Scientist: The site on the bacterial flagellar protein FlbD combines an exposed strand edge with a greasy helical face bordered by positive charges. How does a minibinder satisfy both?

The target is MITVTRLNNSALVINPDLIISIEETPDTIITLSNGEKITVQEEVKEVIRRVIDFRRCIFNPSLPIE

The starting binder is SRRYRVNFGSNGDGLEFYRDVILYLLQEVSEDERKADRLYEELKKAETEKELRKIGRRIRRFARRNGMSSDSATLLRYSLEDMIYIIRRRQQ

Predicted structure:
């Protein structure tokens, strides 16, 4: 799960497996598998980073990392 | 840029996602679209860990020469590492 911030400053928790695409127009818009589009305050790269961080925790729970 | 979209793909293997992230990062820093596109096409053709590591080094060199930010370079590195992990699991 990743957390993002809606334009109204409310937090939203998203399962990255439900995300179809992320785009910038100029707002960051997340499209979900049910067709819902969510506009968030985070930049596209920050959402990408949170998705990658989440996946890396799943790949290796004891991540030797960094 | 005109490639502001990162697709997650419709399946769970995840390689398409990382390729799209890498293309997005290259387009962000590239003054030469044809070079970024060529690197992306070679990345798509990589089927083994050795091939992926080879194209990965070329991509990271290109990013450095074009002044990619530290944050973007970290995402690039993570994306290439995760693709290697996925390829390895397929061959296990």

Colleague: Binder Y4, V6 and F8 make backbone hydrogen bonds along the edge, to target E24, I22 and I20. Two binder helices cover the target's helical face, from V44 to the loop residue F59. All structures and binding effects here come from computation rather than measurement.

Scientist: What does the first trial, Y24→F, do?

Colleague: The modelled interface is essentially unchanged. Either ring, in the binder's first helix, lies against target V44, K45 and I48, so the hydroxyl seems dispensable in this setting. The start remains the working design.

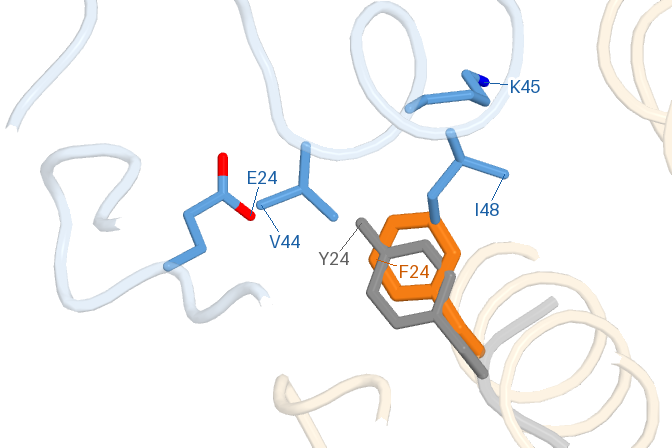
Y24→F beside target E24, V44, K45 and I48, with the old side chain gray, the new one orange and target residues blue. The close-ups each come from a single predicted structure, whose polar contacts are dashed; the text counts only contacts that most of the models share.

Scientist: And F17→E with S72→D?

Colleague: The modelled interface deteriorates. Binder position 17, in the first helix, trades its packing against target V51, I52 and R55 for a salt bridge to R55. Position 72 turns its hydrogen bond with target K45 into a salt bridge. Lost hydrophobic cover probably outweighs the charge pairs, though neither mutation is isolated.

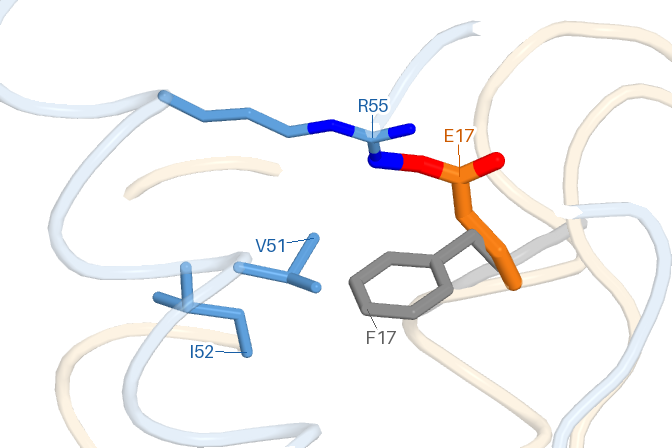
F17→E with target V51, I52 and R55.

Scientist: What about Y18→A with L75→K?

Colleague: The modelled interface deteriorates sharply, and no reliable pose emerges. Binder Y18 only grazes the target, while L75, in the fourth helix, rests against target K45 and R49. Lysine there may be repelled, but losing the tyrosine could also matter.

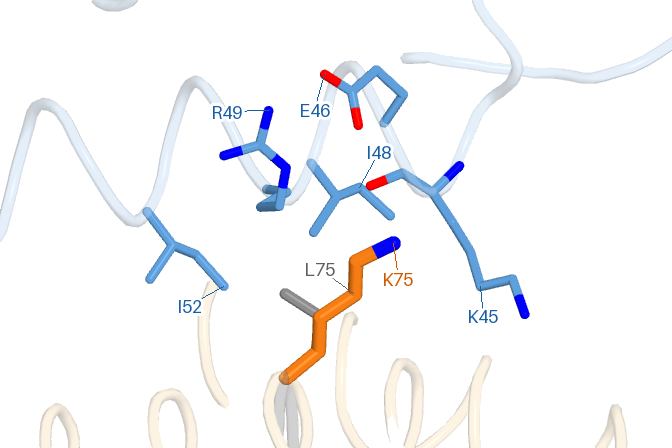
L75→K laid onto the earlier pose, near target K45, I48 and R49.

Scientist: How does L25→D fare?

Colleague: It makes the modelled interface deteriorate. Both residues merely brush target K45, so those contacts don't explain it. Binder Y85 loses a hydrogen bond to target F59, and aspartate may suit the first helix poorly.

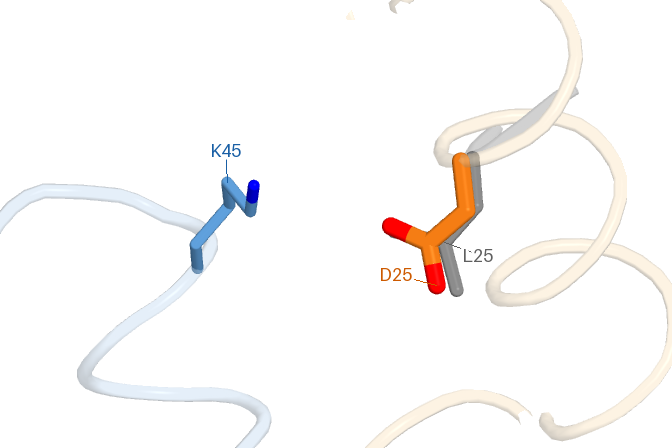
L25→D beside target K45.

Scientist: And Y78→W, in the fourth helix?

Colleague: The modelled interface holds steady. Tryptophan covers target I52 and R56 as tyrosine does, and a backbone hydrogen bond to R56 appears without evident benefit. Tyrosine stays.

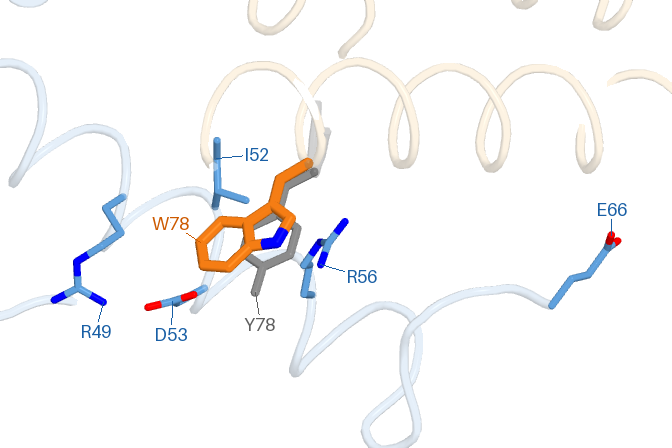
Y78→W among target R49, I52, D53 and R56.

Scientist: What comes of Y18→G with Y85→G?

Colleague: Together they make the modelled interface deteriorate. Neither glycine keeps a lasting target contact, so the fourth helix loses Y85's packing and hydrogen bond with target F59. Binder D82 also switches its salt bridge from target R56 to R55. Glycine may loosen both helices, and the two effects can't be separated.

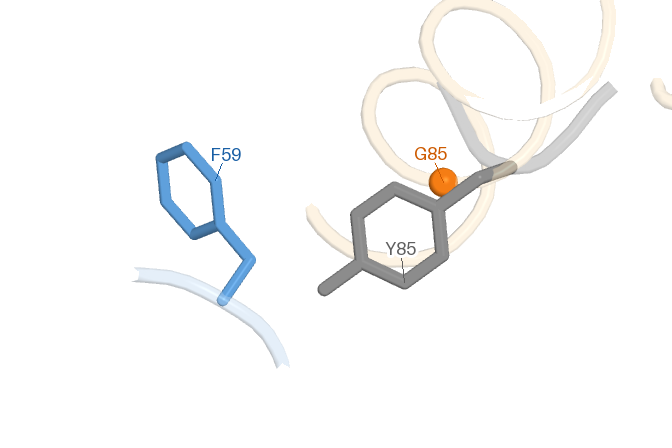
Y85→G beside target F59.

Scientist: What happens with E28→M?

Colleague: The modelled interface improves, and this becomes the working design. This first-helix position gives up a salt bridge with target K45 for a glancing contact, which doesn't explain the gain. Perhaps methionine costs less to shield from water.

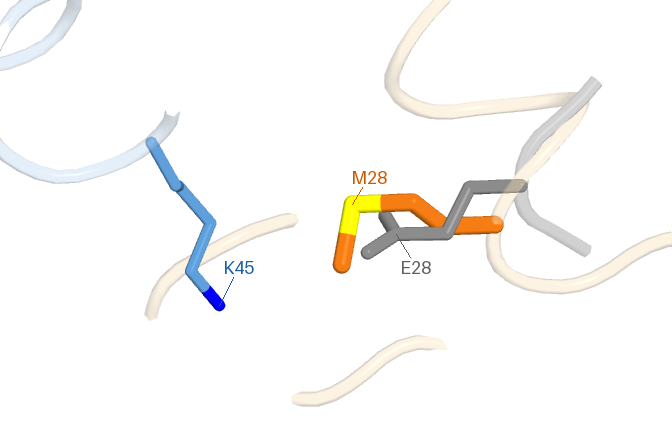
E28→M beside target K45.

Scientist: And Y78→E?

Colleague: Little changes in the modelled interface, so it isn't kept. Glutamate loses the ring's packing on target I52 and approaches the negative D53, but forms salt bridges with target R49 and R56. Gains and losses plausibly cancel.

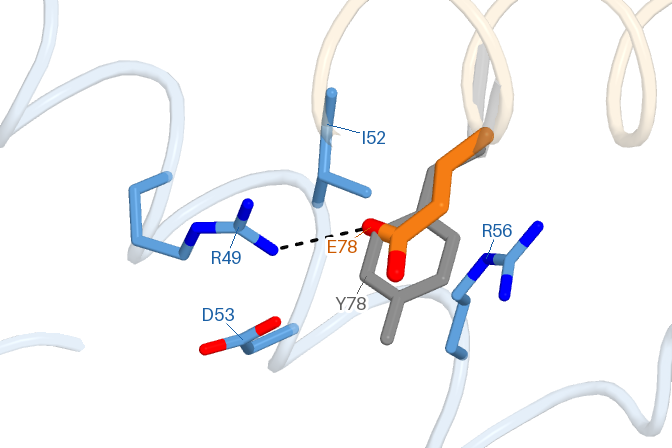
Y78→E among target R49, I52, D53 and R56.

Scientist: What does R2→K do?

Colleague: It leaves the modelled interface about level, and arginine stays. Either positive residue, in the binder's opening loop, only skims target E24.

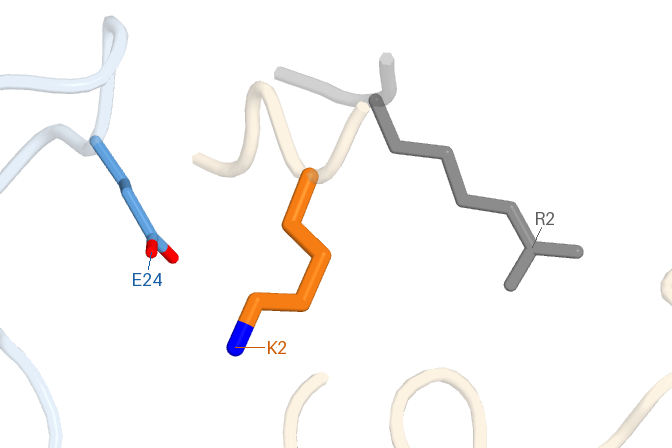
R2→K near target E24.

Scientist: How about F8→L with Y85→F?

Colleague: In this trial the modelled interface deteriorates. Leucine, in the loop after the binder's first strand, keeps the backbone bond and still touches target I19, I22 and V51, but loses packing against I20 and S21. Binder F85 still meets target F59 but cannot hydrogen-bond to its backbone. Either loss could be responsible.

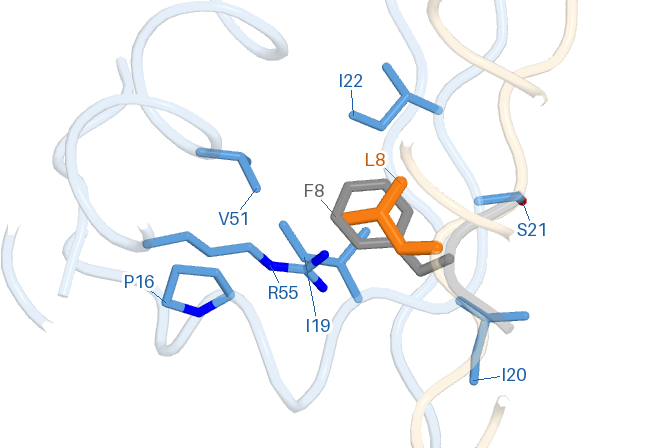
F8→L among target I19, I20, S21, I22 and V51.

Scientist: And V21→A with Y78→E?

Colleague: The modelled interface improves, and both join M28 in the working design. Alanine, in the first helix, still touches target I48, which binder F17 now reaches too. Binder E78 exchanges contact with target I52 for a salt bridge to R56, despite nearby D53. Since Y78→E alone is neutral, the gain probably comes from alanine or the combination, perhaps because a smaller side chain lets the helix settle closer.

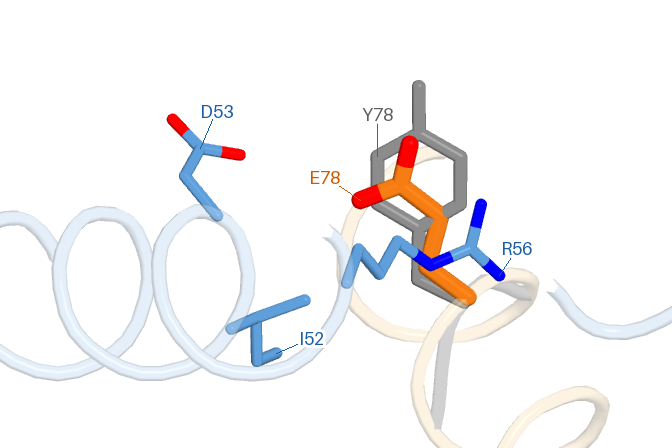
Y78→E with target I52, D53 and R56.

Scientist: What follows from F8→M with E47→T?

Colleague: With that pair, the modelled interface deteriorates. Methionine retains the backbone bond to target I20 but loses contact with I22. Binder position 47, in a loop, has no persistent target contact either way. The ring probably fills this hydrophobic patch better, though an effect of threonine on the fold can't be excluded.

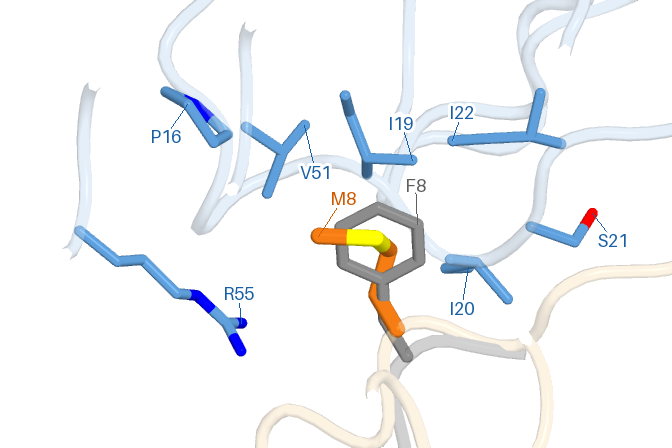
F8→M among target I19, I20, I22 and V51.

Scientist: What does Y24→F do in the present working design?

Colleague: This time the modelled interface deteriorates greatly. Binder Y24 now donates a hydrogen bond to target E24, which phenylalanine cannot do. The pose shifts and the strand pairing slips: binder Y4 bonds to target I22 instead of E24, and binder R5 loses its salt bridge with target E23. A hydroxyl that is dispensable in the starting design seems to hold the alignment in this one.

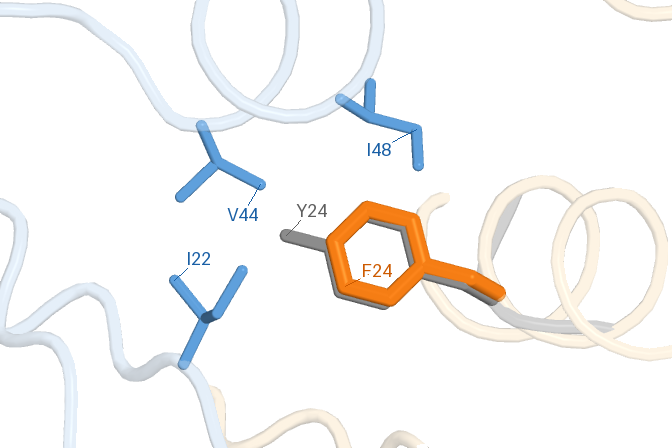
Y24→F with the old binder laid onto the new pose, near target I22, V44 and I48.

Scientist: And Y4→E with D82→E?

Colleague: The modelled interface deteriorates badly. Binder position 4 keeps its strand hydrogen bond but loses packing on target E24, and brings negative charge to an acidic edge. In the fourth helix, E82 retains the salt bridge with target R56, but binder E78 loses its own, and both E82 and Y85 lose contact with target F59. Either mutation, or both, could do the damage.

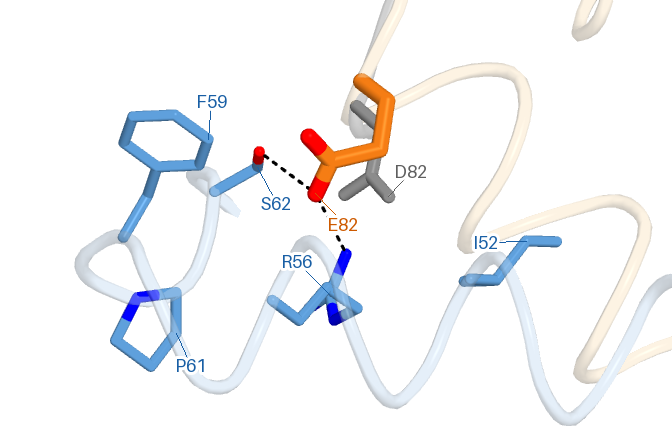
D82→E near target I52, R56 and F59.

Scientist: What about L52→A?

Colleague: Here the modelled interface deteriorates. Neither residue, in the binder's third helix, steadily touches the target, and binder D13 and Y18 even gain contacts with target R55, so contacts don't account for it. Leucine may support the binder's own fold.

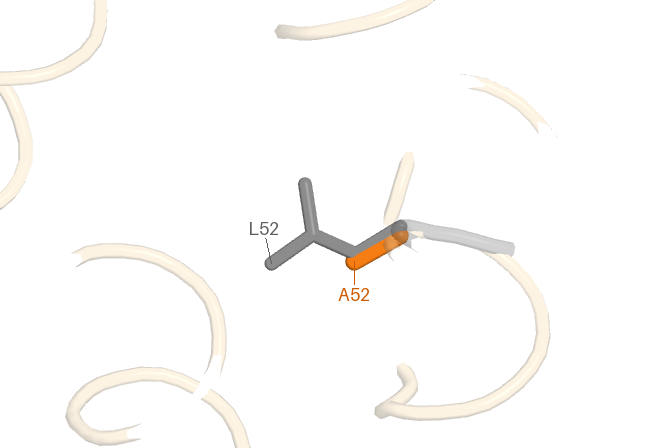
L52→A, with no target residue close enough to be drawn.

Scientist: And R2→K with Y24→V?

Colleague: The modelled interface deteriorates steeply. Valine reaches only target I48, giving up V44, K45 and the hydrogen bond to E24. The strand slips again, with binder K2 pairing to target E24 and binder Y4 to target I22. R2→K is neutral in an earlier design and Y24→F produces a similar slip, so losing the tyrosine is the likelier cause.

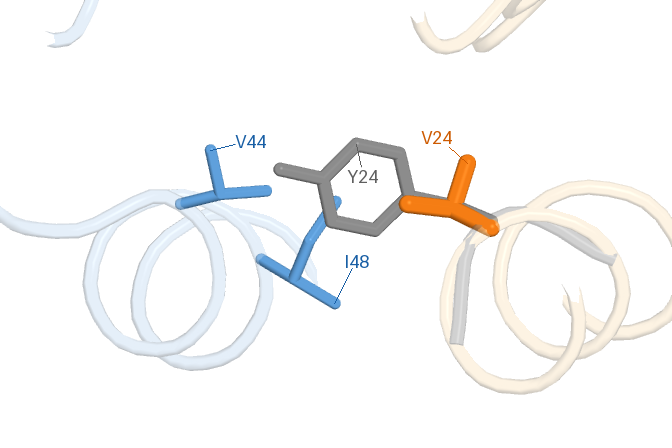
Y24→V with the old binder laid onto the new pose, near target V44 and I48.

Scientist: Which design comes out best overall?

Colleague: The one carrying E28→M, V21→A and Y78→E. Its interface is confidently predicted and far better in the model than the starting one.

Its sequence is SRRYRVNFGSNGDGLEFYRDAILYLLQMVSEDERKADRLYEELKKAETEKELRKIGRRIRRFARRNGMSSDSATLLRESLEDMIYIIRRRQQ

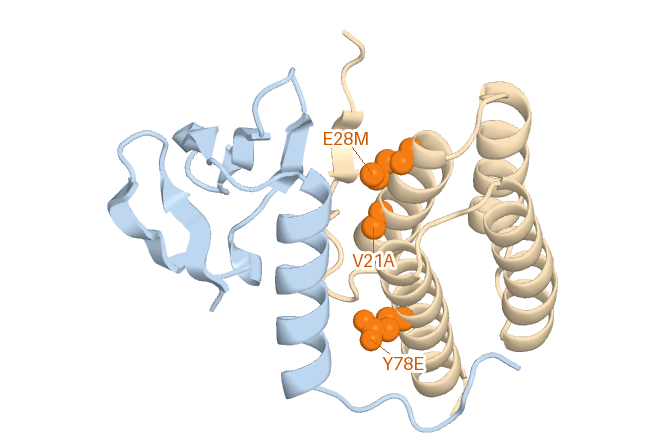
The whole final complex, with the target pale blue, the binder pale orange and the side chains that differ from the start as orange spheres.

Scientist: So what does this target want from a binder?

Colleague: The predictions favor backbone pairing from binder Y4, V6 and F8 along the target's edge, with binder R5 meeting target E23. They favor phenylalanines at binder positions 8 and 17 over the hydrophobic patch around target V51, a small residue at 21 against target I48, and tyrosine at 24 to both pack and hydrogen-bond. Near target K45, the binder's nonpolar L25, M28 and L75 are preferred. Acidic binder residues at 81 and 82 pair with target R56, position 78 accepts an acid or a ring, and Y85 covers target F59.

They disfavor trading hydrophobic cover for charge, placing lysine beside the target's positive residues, putting glycine in the contacting helices, and trimming the aromatic anchors or binder L52. Several of those warnings rest on paired mutations, and a mutation that is neutral in one design can be costly in another.